The target was a universal stress protein family protein from Intrasporangiaceae.

Target sequence: MTLYEAAAGPAQARSPLAGDVVAGLVHNGSAEAVARAAVREAVRRGCRVRFIQVLPPGLSEEDRADADRGTFRAALRALRGQSRVPCSFEVLEGEAGRILCERSRQAGILVIGRDLPDAVDHVAGYCQVHADCDVLTVAHLE

Starting nanobody, numbered sequentially along the chain: DVQLQESGGGLVQAGGSLRLSCAASGSTSGIVIMGWWRQAPGKEREFVARILVGGSKRLADSVKGRFTISIDSAENTLALQMNRLKPEDTAVYYCFALGYDDYWGQGTQVTVSS

Modelled complex:
């Protein structure tokens, strides 16, 4: 039994200089929109998508499991019909803005959801200032 | 679609061990999470353990150090090794897979006697 087979094993990136698309999946309802936009960018660029979920510390086991299911299902649905898009999945815990900036240092683009109007952590705002690559922010799906 | 079949449940004395297996069949190439959940009578189903694509594992705090989760690619099975079992581990254990939909097995009963 093999968990999700991306196209042709490790990503056959078109060029090391092009960088990956990094999809920042945070626990704020934006995962579906982010995953869809990230896959579209990867198709356009001919490159890999790195799905990176960042969860806040202190979630209950049930909330963490629900978050894993919701965000990874969103990623898988975004890949539907795009089985040739190379991808990887990673889960981290901590401060999303800092982690996503660190994990996107060599990326071609970081895709994240827009901050909600009264967000406390301002993940998109932080990344727009601090990321070393282009940042695409996407609206949450209604 | 994906079909999941659990096996390996049974009755065991406290302190004993069991190994659960889950055979997956059907369209398994799209699965990104596999894991185990359990449900005791009169309680809600609760998380036990899971493996992500890429190999990251997580176990519930209540079973850390006692349970181990693994995938056997050669036999196409998910396994849960359960050691030092307690009466509180008594439950129906369900294999779970996440693909385009949620997929659940029918469950296997684990009963731990004191």
């Amino acid at each position: 039994m093999t968990l999700y087979e991306a196209a042709a094993g490790p990503a056959q990136a078109r060029s090391p200089l092009a960088g990956d698309v990094v999809a920042g999946l945070v626990h704020n309802g934006s995962a579906e929109a982010v995953a869809r936009a990230a896959v579209r960018e990867a198709v356009r660029r001919g490159c890999r998508v790195r799905f990176i979920q960042v969860l806040p510390p202190g979630l209950s086991e049930e909330d963490r499991a629900d978050a894993d299911r919701g965000t990874f299902r969103a990623a898988l649905r975004a890949l539907r019909g795009q089985s040739r898009v190379p991808c990887s999945f990673e889960v981290l815990e901590g401060e999303a803005g800092r982690i996503l900036c660190e994990r996107s240092r060599q990326a071609g683009i970081l895709v994240i959801g827009r901050d909600l109007p009264d967000a406390v952590d301002h993940v998109a705002g932080y990344c727009q200032v601090h990321a070393d690559c282009d940042v695409l922010t996407v609206a949450h799906l209604e | 679609d994906v079909q999941l079949q659990e096996s390996g449940g049974g009755l065991v004395q406290a302190g004993g061990s069991l190994r659960l297996s889950c055979a997956a069949s059907g369209s398994t190439s799209g699965i990104v999470i596999m894991g185990w959940w359990r449900q005791a009578p009169g309680k809600e189903r609760e998380f036990v353990a899971r493996i992500l694509v890429g190999g990251s594992k997580r176990l519930a705090d209540s079973v850390k150090g006692r349970f181990t989760i693994s995938i056997d690619s050669a036999e196409n099975t998910l396994a849960l090794q359960m050691n030092r079992l307690k009466p509180e581990d008594t439950a129906v254990y369900y294999c779970f897979a996440l693909g385009y939909d949620d997929y659940w097995g029918q469950g296997t009963q684990v009963t731990v006697s004191s």

Every binding outcome here comes from scoring the interface of a predicted structure, so structures and outcomes alike were computed, not measured.

## Step 1: CDR2 and CDR3

We begin with Leu52Val, Phe96Gly and Tyr100Ile, which made predicted binding far weaker. Leu52 had rested against the target's Phe72 and Val91, Phe96 against its Arg69, and Tyr100 against its Leu76 and Arg80. Shrinking all three may have removed too much contact surface, though the variant could not be placed reliably.

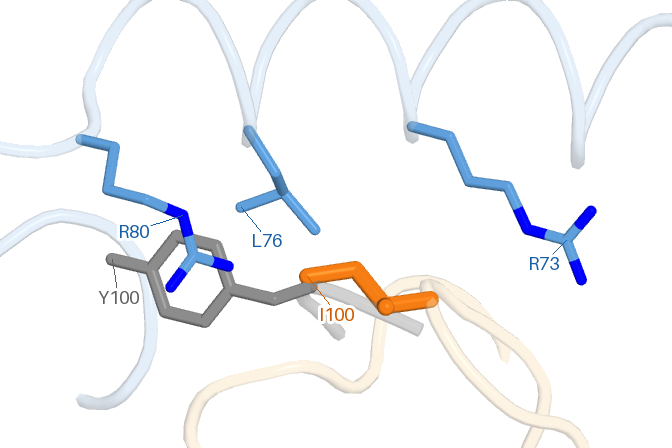
Tyr100Ile, with the old side chain gray, the new one orange and target Arg73, Leu76 and Arg80 blue. These views use one predicted model apiece and draw its polar contacts as dashes; the text goes by what most predictions agree on, which may be fewer bonds.

## Step 2: All three loops

Ser29Gly, Leu52Asn and Gly99Ala came out behind the starting design in the prediction. Gly29 lost a backbone hydrogen bond to target Glu5, and Ala99 only grazed target Leu76. Asn52 kept target Phe72 but lost Val91, perhaps because a polar amide suited that hydrophobic patch poorly.

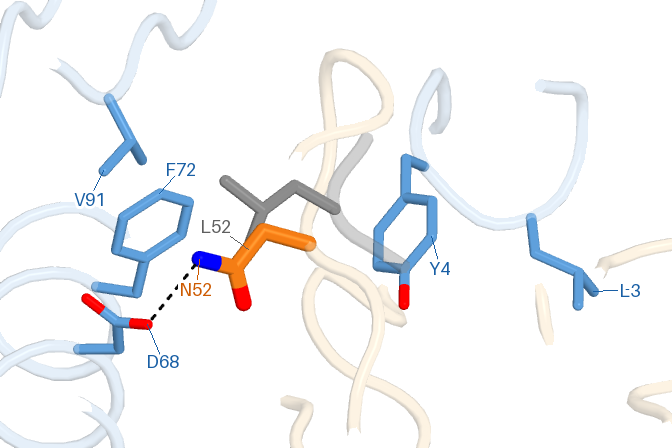
Leu52Asn with target Asp68, Phe72 and Val91.

## Step 3: CDR1 and CDR3

Ile31Val, Leu98Ile and Tyr100Phe left predicted binding about level. Val31 gave up a backbone hydrogen bond to target Tyr4, and Ile98 kept target Arg69 but lost Arg73. Phe100 held target Leu76 and Arg80 and added Arg77, suggesting that the tyrosine hydroxyl was dispensable.

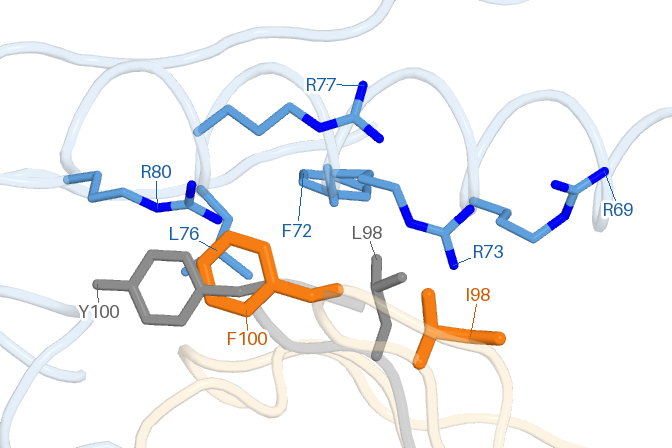
Tyr100Phe and Leu98Ile with target Arg69, Arg73, Leu76, Arg77 and Arg80.

## Step 4: CDR1 and CDR3

With Ile33Arg, Tyr100Phe and Asp102Gln, predicted binding was much weaker. No dependable complex emerged. Ile33 had lain against target Asp68 and Phe72, and Asp102 had formed a salt bridge with target Arg73. Adding a positive charge and removing a negative one near this arginine-rich helix may have hurt.

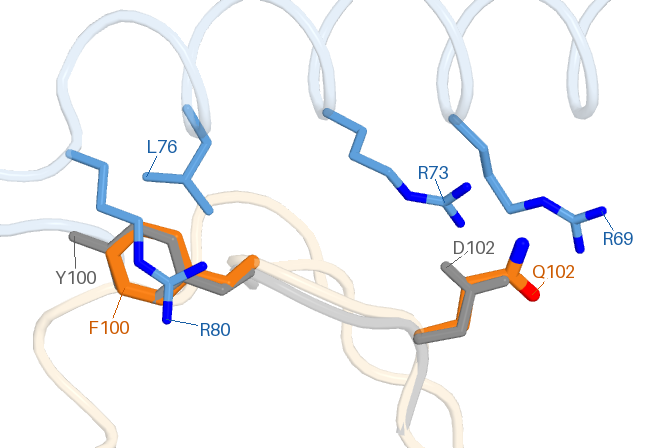
Tyr100Phe and Asp102Gln, laid onto the earlier pose, with target Arg69, Arg73, Leu76 and Arg80.

## Step 5: Position 96

Phe96Trp made little difference to predicted binding. Phenylalanine had leaned on target Arg69, whereas the larger indole in this CDR3 position only brushed it. The extra ring apparently offered nothing useful.

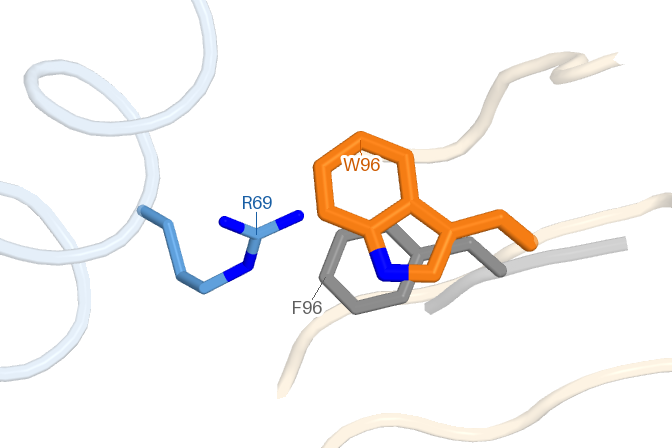
Phe96Trp with target Arg69.

## Step 6: Position 56

Ser56Gln strengthened predicted binding and became the current lead. This CDR2 serine had made no lasting contact, but the longer glutamine hydrogen-bonded to the backbone of target Val91. The nanobody repositioned, loosening its hold on target Met1 while Leu52 reached target Phe89 and Glu90, and Val53 formed a backbone hydrogen bond with Phe89. The amide probably helped anchor CDR2 along that strand.

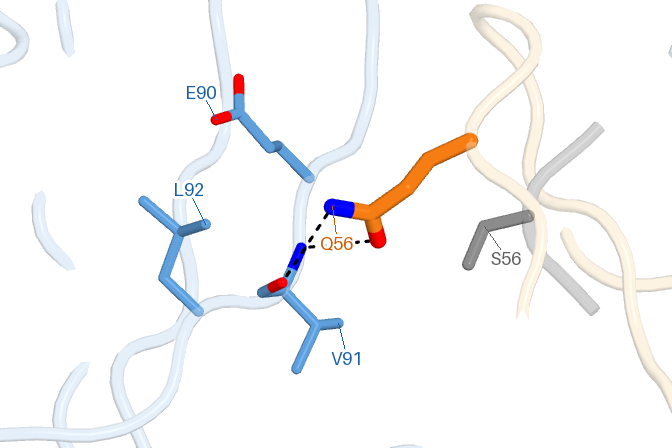
Ser56Gln with target Glu90, Val91 and Leu92.

## Step 7: Position 32

Val32Thr fell behind the current lead in the prediction. This CDR1 valine had sat among target Phe72, Leu76 and Phe89. Threonine kept those neighbours and added Tyr4, but the nanobody moved and CDR2 lost contacts with target Phe89 and Glu90. A hydroxyl was probably costly in such nonpolar surroundings.

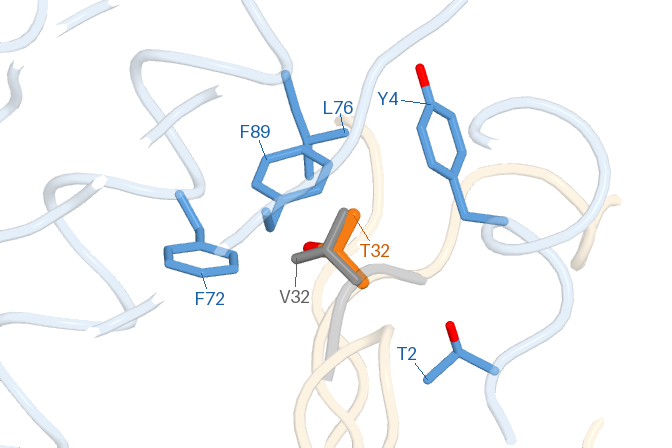
Val32Thr with target Tyr4, Phe72, Leu76 and Phe89.

## Step 8: Position 102

After Asp102Tyr, predicted binding was essentially unchanged, and the mutation was not kept. In the current lead, this CDR3 aspartate formed salt bridges with target Arg69 and Arg73. Tyrosine simply rested against Arg69, so the charge seemed replaceable, perhaps because a ring can also sit well beside arginine.

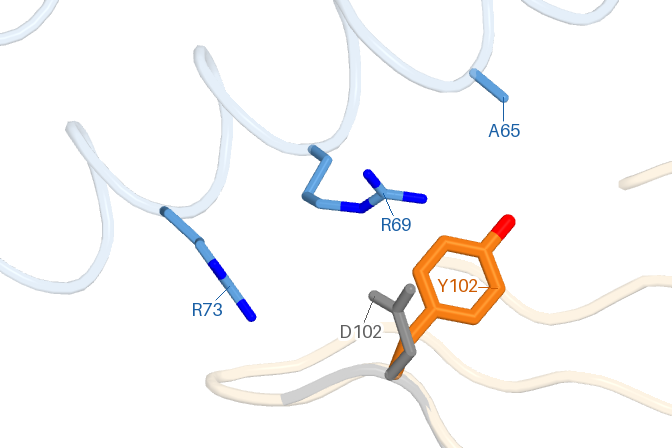
Asp102Tyr with target Ala65, Arg69 and Arg73.

## Step 9: Position 56

Gln56Trp gave weaker predicted binding. Tryptophan traded the hydrogen bond with target Val91 for one to the Phe89 backbone, and touched Glu90. Meanwhile, the nanobody's Leu52 and Val53 lost contacts along that strand, suggesting that the bulky ring disturbed the fit of CDR2.

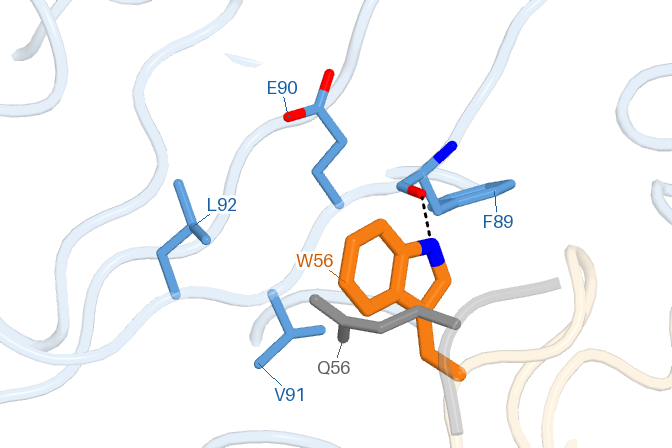
Gln56Trp with target Phe89, Glu90 and Val91.

## Step 10: CDR2 and CDR3

Ile51Leu, Tyr100Asp and Asp102His came out far behind in the prediction. Position 51 had no persistent contact before or after. Asp100 lost tyrosine's contacts with target Arg73 and Arg80 and only skimmed Leu76, His102 lost both salt bridges, and the nanobody shifted. Loosening two CDR3 attachments at once may have been too much.

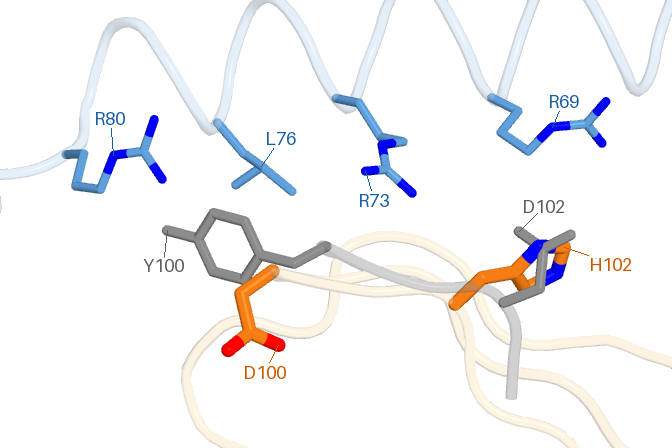
Tyr100Asp and Asp102His with target Arg69, Arg73, Leu76 and Arg80.

## Step 11: All three loops

Predicted binding was far weaker with Ser29Tyr, Gly54Val and Asp102Glu. Tyr29 gained hydrogen bonds to the backbones of target Ala6 and Ser83, Glu102 preserved both salt bridges, and Val54 made only glancing contacts. The nanobody settled differently, and replacing glycine may have strained CDR2, but the contacts did not clearly explain so large a drop.

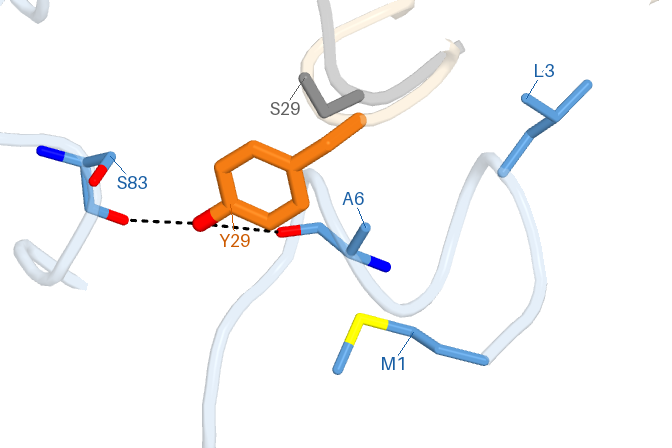
Ser29Tyr with target Ala6 and Ser83.

## Step 12: Position 100

Tyr100Gln finished roughly even with the current lead in the prediction and was set aside. Tyrosine had contacted target Arg73, Leu76 and Arg80, while glutamine scarcely reached Arg80. The nanobody readjusted, with Arg50 and Arg58 gaining salt bridges to target Asp68. The aromatic ring therefore appeared optional.

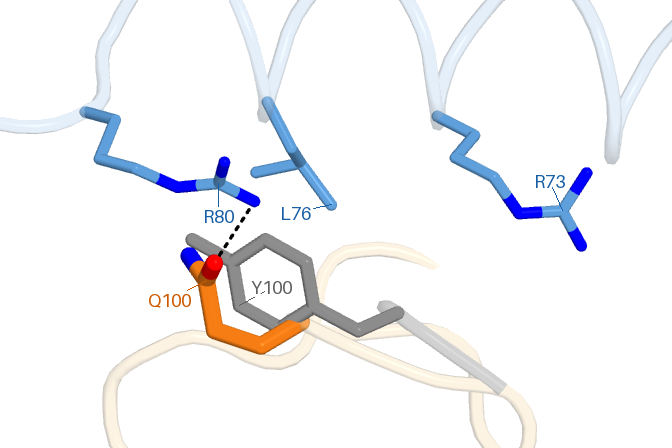
Tyr100Gln with target Arg73, Leu76 and Arg80.

## Step 13: CDR2 and CDR3

Gln56Tyr, Arg58Asn and Asp102Glu weakened predicted binding. Tyr56 lost the hydrogen bond to target Val91, and Asn58 replaced a salt bridge to target Glu61 with a hydrogen bond. Glu102 retained both arginine partners, so the CDR2 mutations seemed the likelier causes.

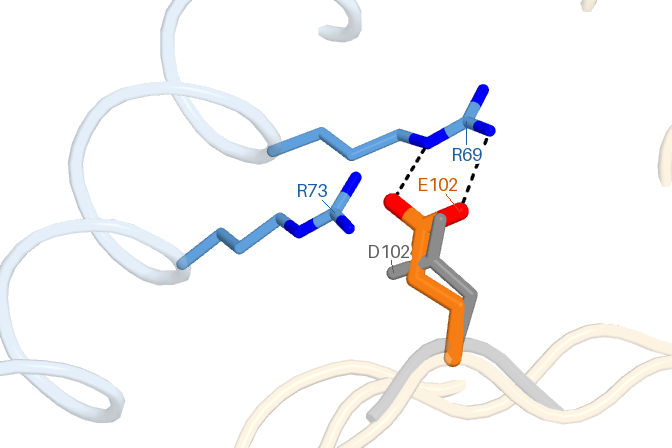
Asp102Glu with target Arg69 and Arg73, the old binder laid onto the new pose.

## Step 14: All three loops

Ile33Asn, Leu52Phe and Gly99Glu landed well behind in the prediction, with the nanobody displaced. Asn33 lost target Asp68 and hardly reached Phe72. Phe52 kept target Phe72 and Val91 but lost Phe89 and Glu90, and Glu99 lost a backbone hydrogen bond to target Arg73. Poorer packing around Phe72 may have contributed.

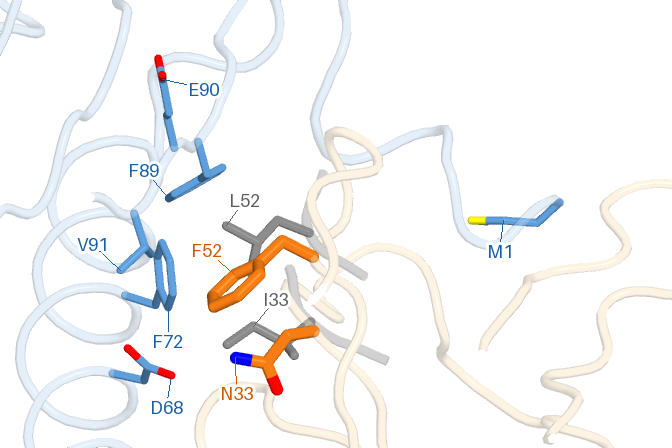
Leu52Phe and Ile33Asn with target Asp68, Phe72, Phe89, Glu90 and Val91.

## Step 15: CDR2 and CDR3

Gly55Ser, Arg58Gln and Tyr100Ser produced much weaker predicted binding. Ser55, like glycine, made no regular contact. Gln58 hydrogen-bonded to target Arg64 but lost the Glu61 salt bridge, and Ser100 gave up target Leu76 and Arg80. The lost charge, the lost bulk or a stiffer CDR2 could each have played a part.

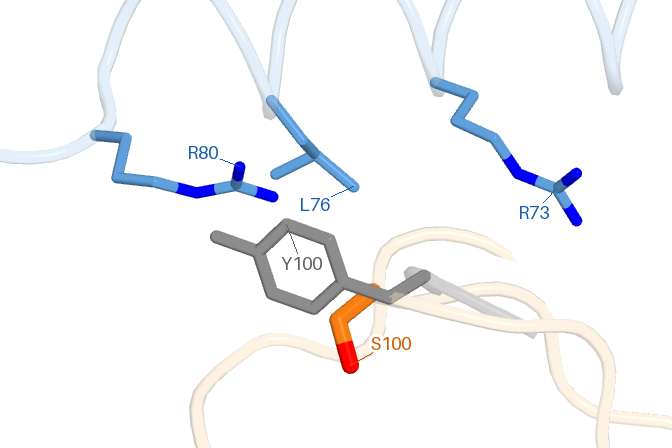
Tyr100Ser with target Arg73, Leu76 and Arg80.

## Step 16: Position 52

Leu52Ile came out ahead in the prediction and joined Gln56 in the current lead. Isoleucine kept target Phe72 and Phe89 but released Glu90 and Val91, while the nanobody's Gln56 settled against Val91. Its branching near the backbone may have fitted the two rings better, though the contacts alone did not explain the gain.

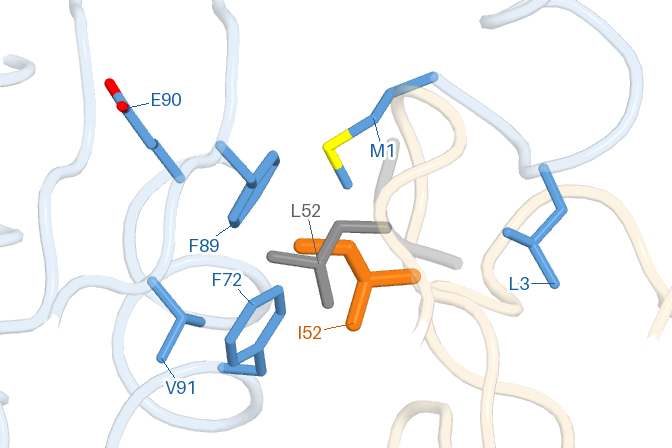
Leu52Ile with target Phe72, Phe89, Glu90 and Val91.

## Step 17: All three loops

With Ile31Val, Val53Gln and Tyr100Gln, predicted binding was stronger, and all three were kept. Val31 eased away from target Leu3, and Gln100 let go of the target's helix. Gln53 exchanged target Leu3 for Tyr4, stayed against Phe89 and hydrogen-bonded to its backbone. That bond was a plausible source of the gain, since the other mutations had appeared in neutral steps, but Val53Gln was never tried alone.

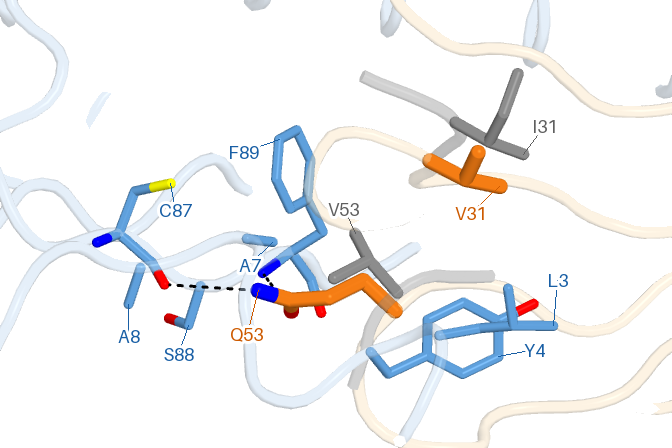
Val53Gln and Ile31Val with target Leu3, Tyr4 and Phe89.

## What the predictions favored

The best design carried Ile31Val, Leu52Ile, Val53Gln, Ser56Gln and Tyr100Gln. It had a confidently modelled interface and far stronger predicted binding than the starting nanobody.

Final sequence: DVQLQESGGGLVQAGGSLRLSCAASGSTSGVVIMGWWRQAPGKEREFVARIIQGGQKRLADSVKGRFTISIDSAENTLALQMNRLKPEDTAVYYCFALGQDDYWGQGTQVTVSS

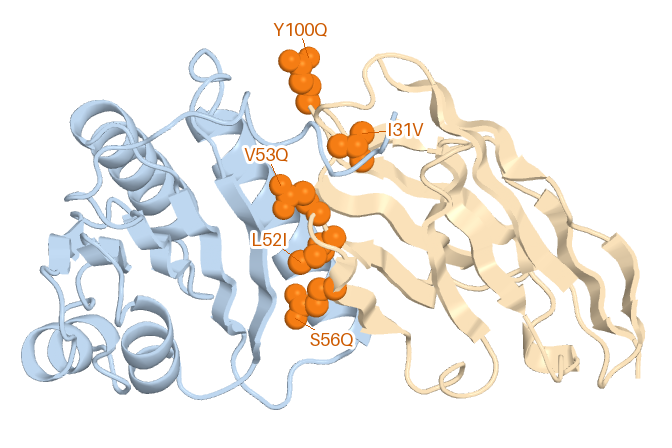
The final complex, with the target pale blue, the binder pale orange and the changed side chains as orange spheres.

The predictions favored aliphatic side chains around the target's Phe72, Leu76 and Phe89, supplied by the nanobody's Val32, Ile33 and Ile52. Beside these, they favored glutamines at 53 and 56, which reached the target's backbone at Phe89 and Val91.

Around that core, the nanobody's Met34, Ile51 and Ile71 held the target's Leu3 or Tyr4. Its Arg50 and Arg58 paired with target Asp68, while Phe96, Leu98 and Asp102 met target Arg69 or Arg73. CDR3 tolerated some single changes, accepting tryptophan at 96, glutamine at 100 or tyrosine at 102.

The clearest things to avoid were polar threonine at nanobody position 32 and bulky tryptophan at 56. The predictions also disfavored polar residues at 33 or 52, and replacing Arg58 or the glycines at 54, 55 and 99, although those mutations were only ever tried alongside others.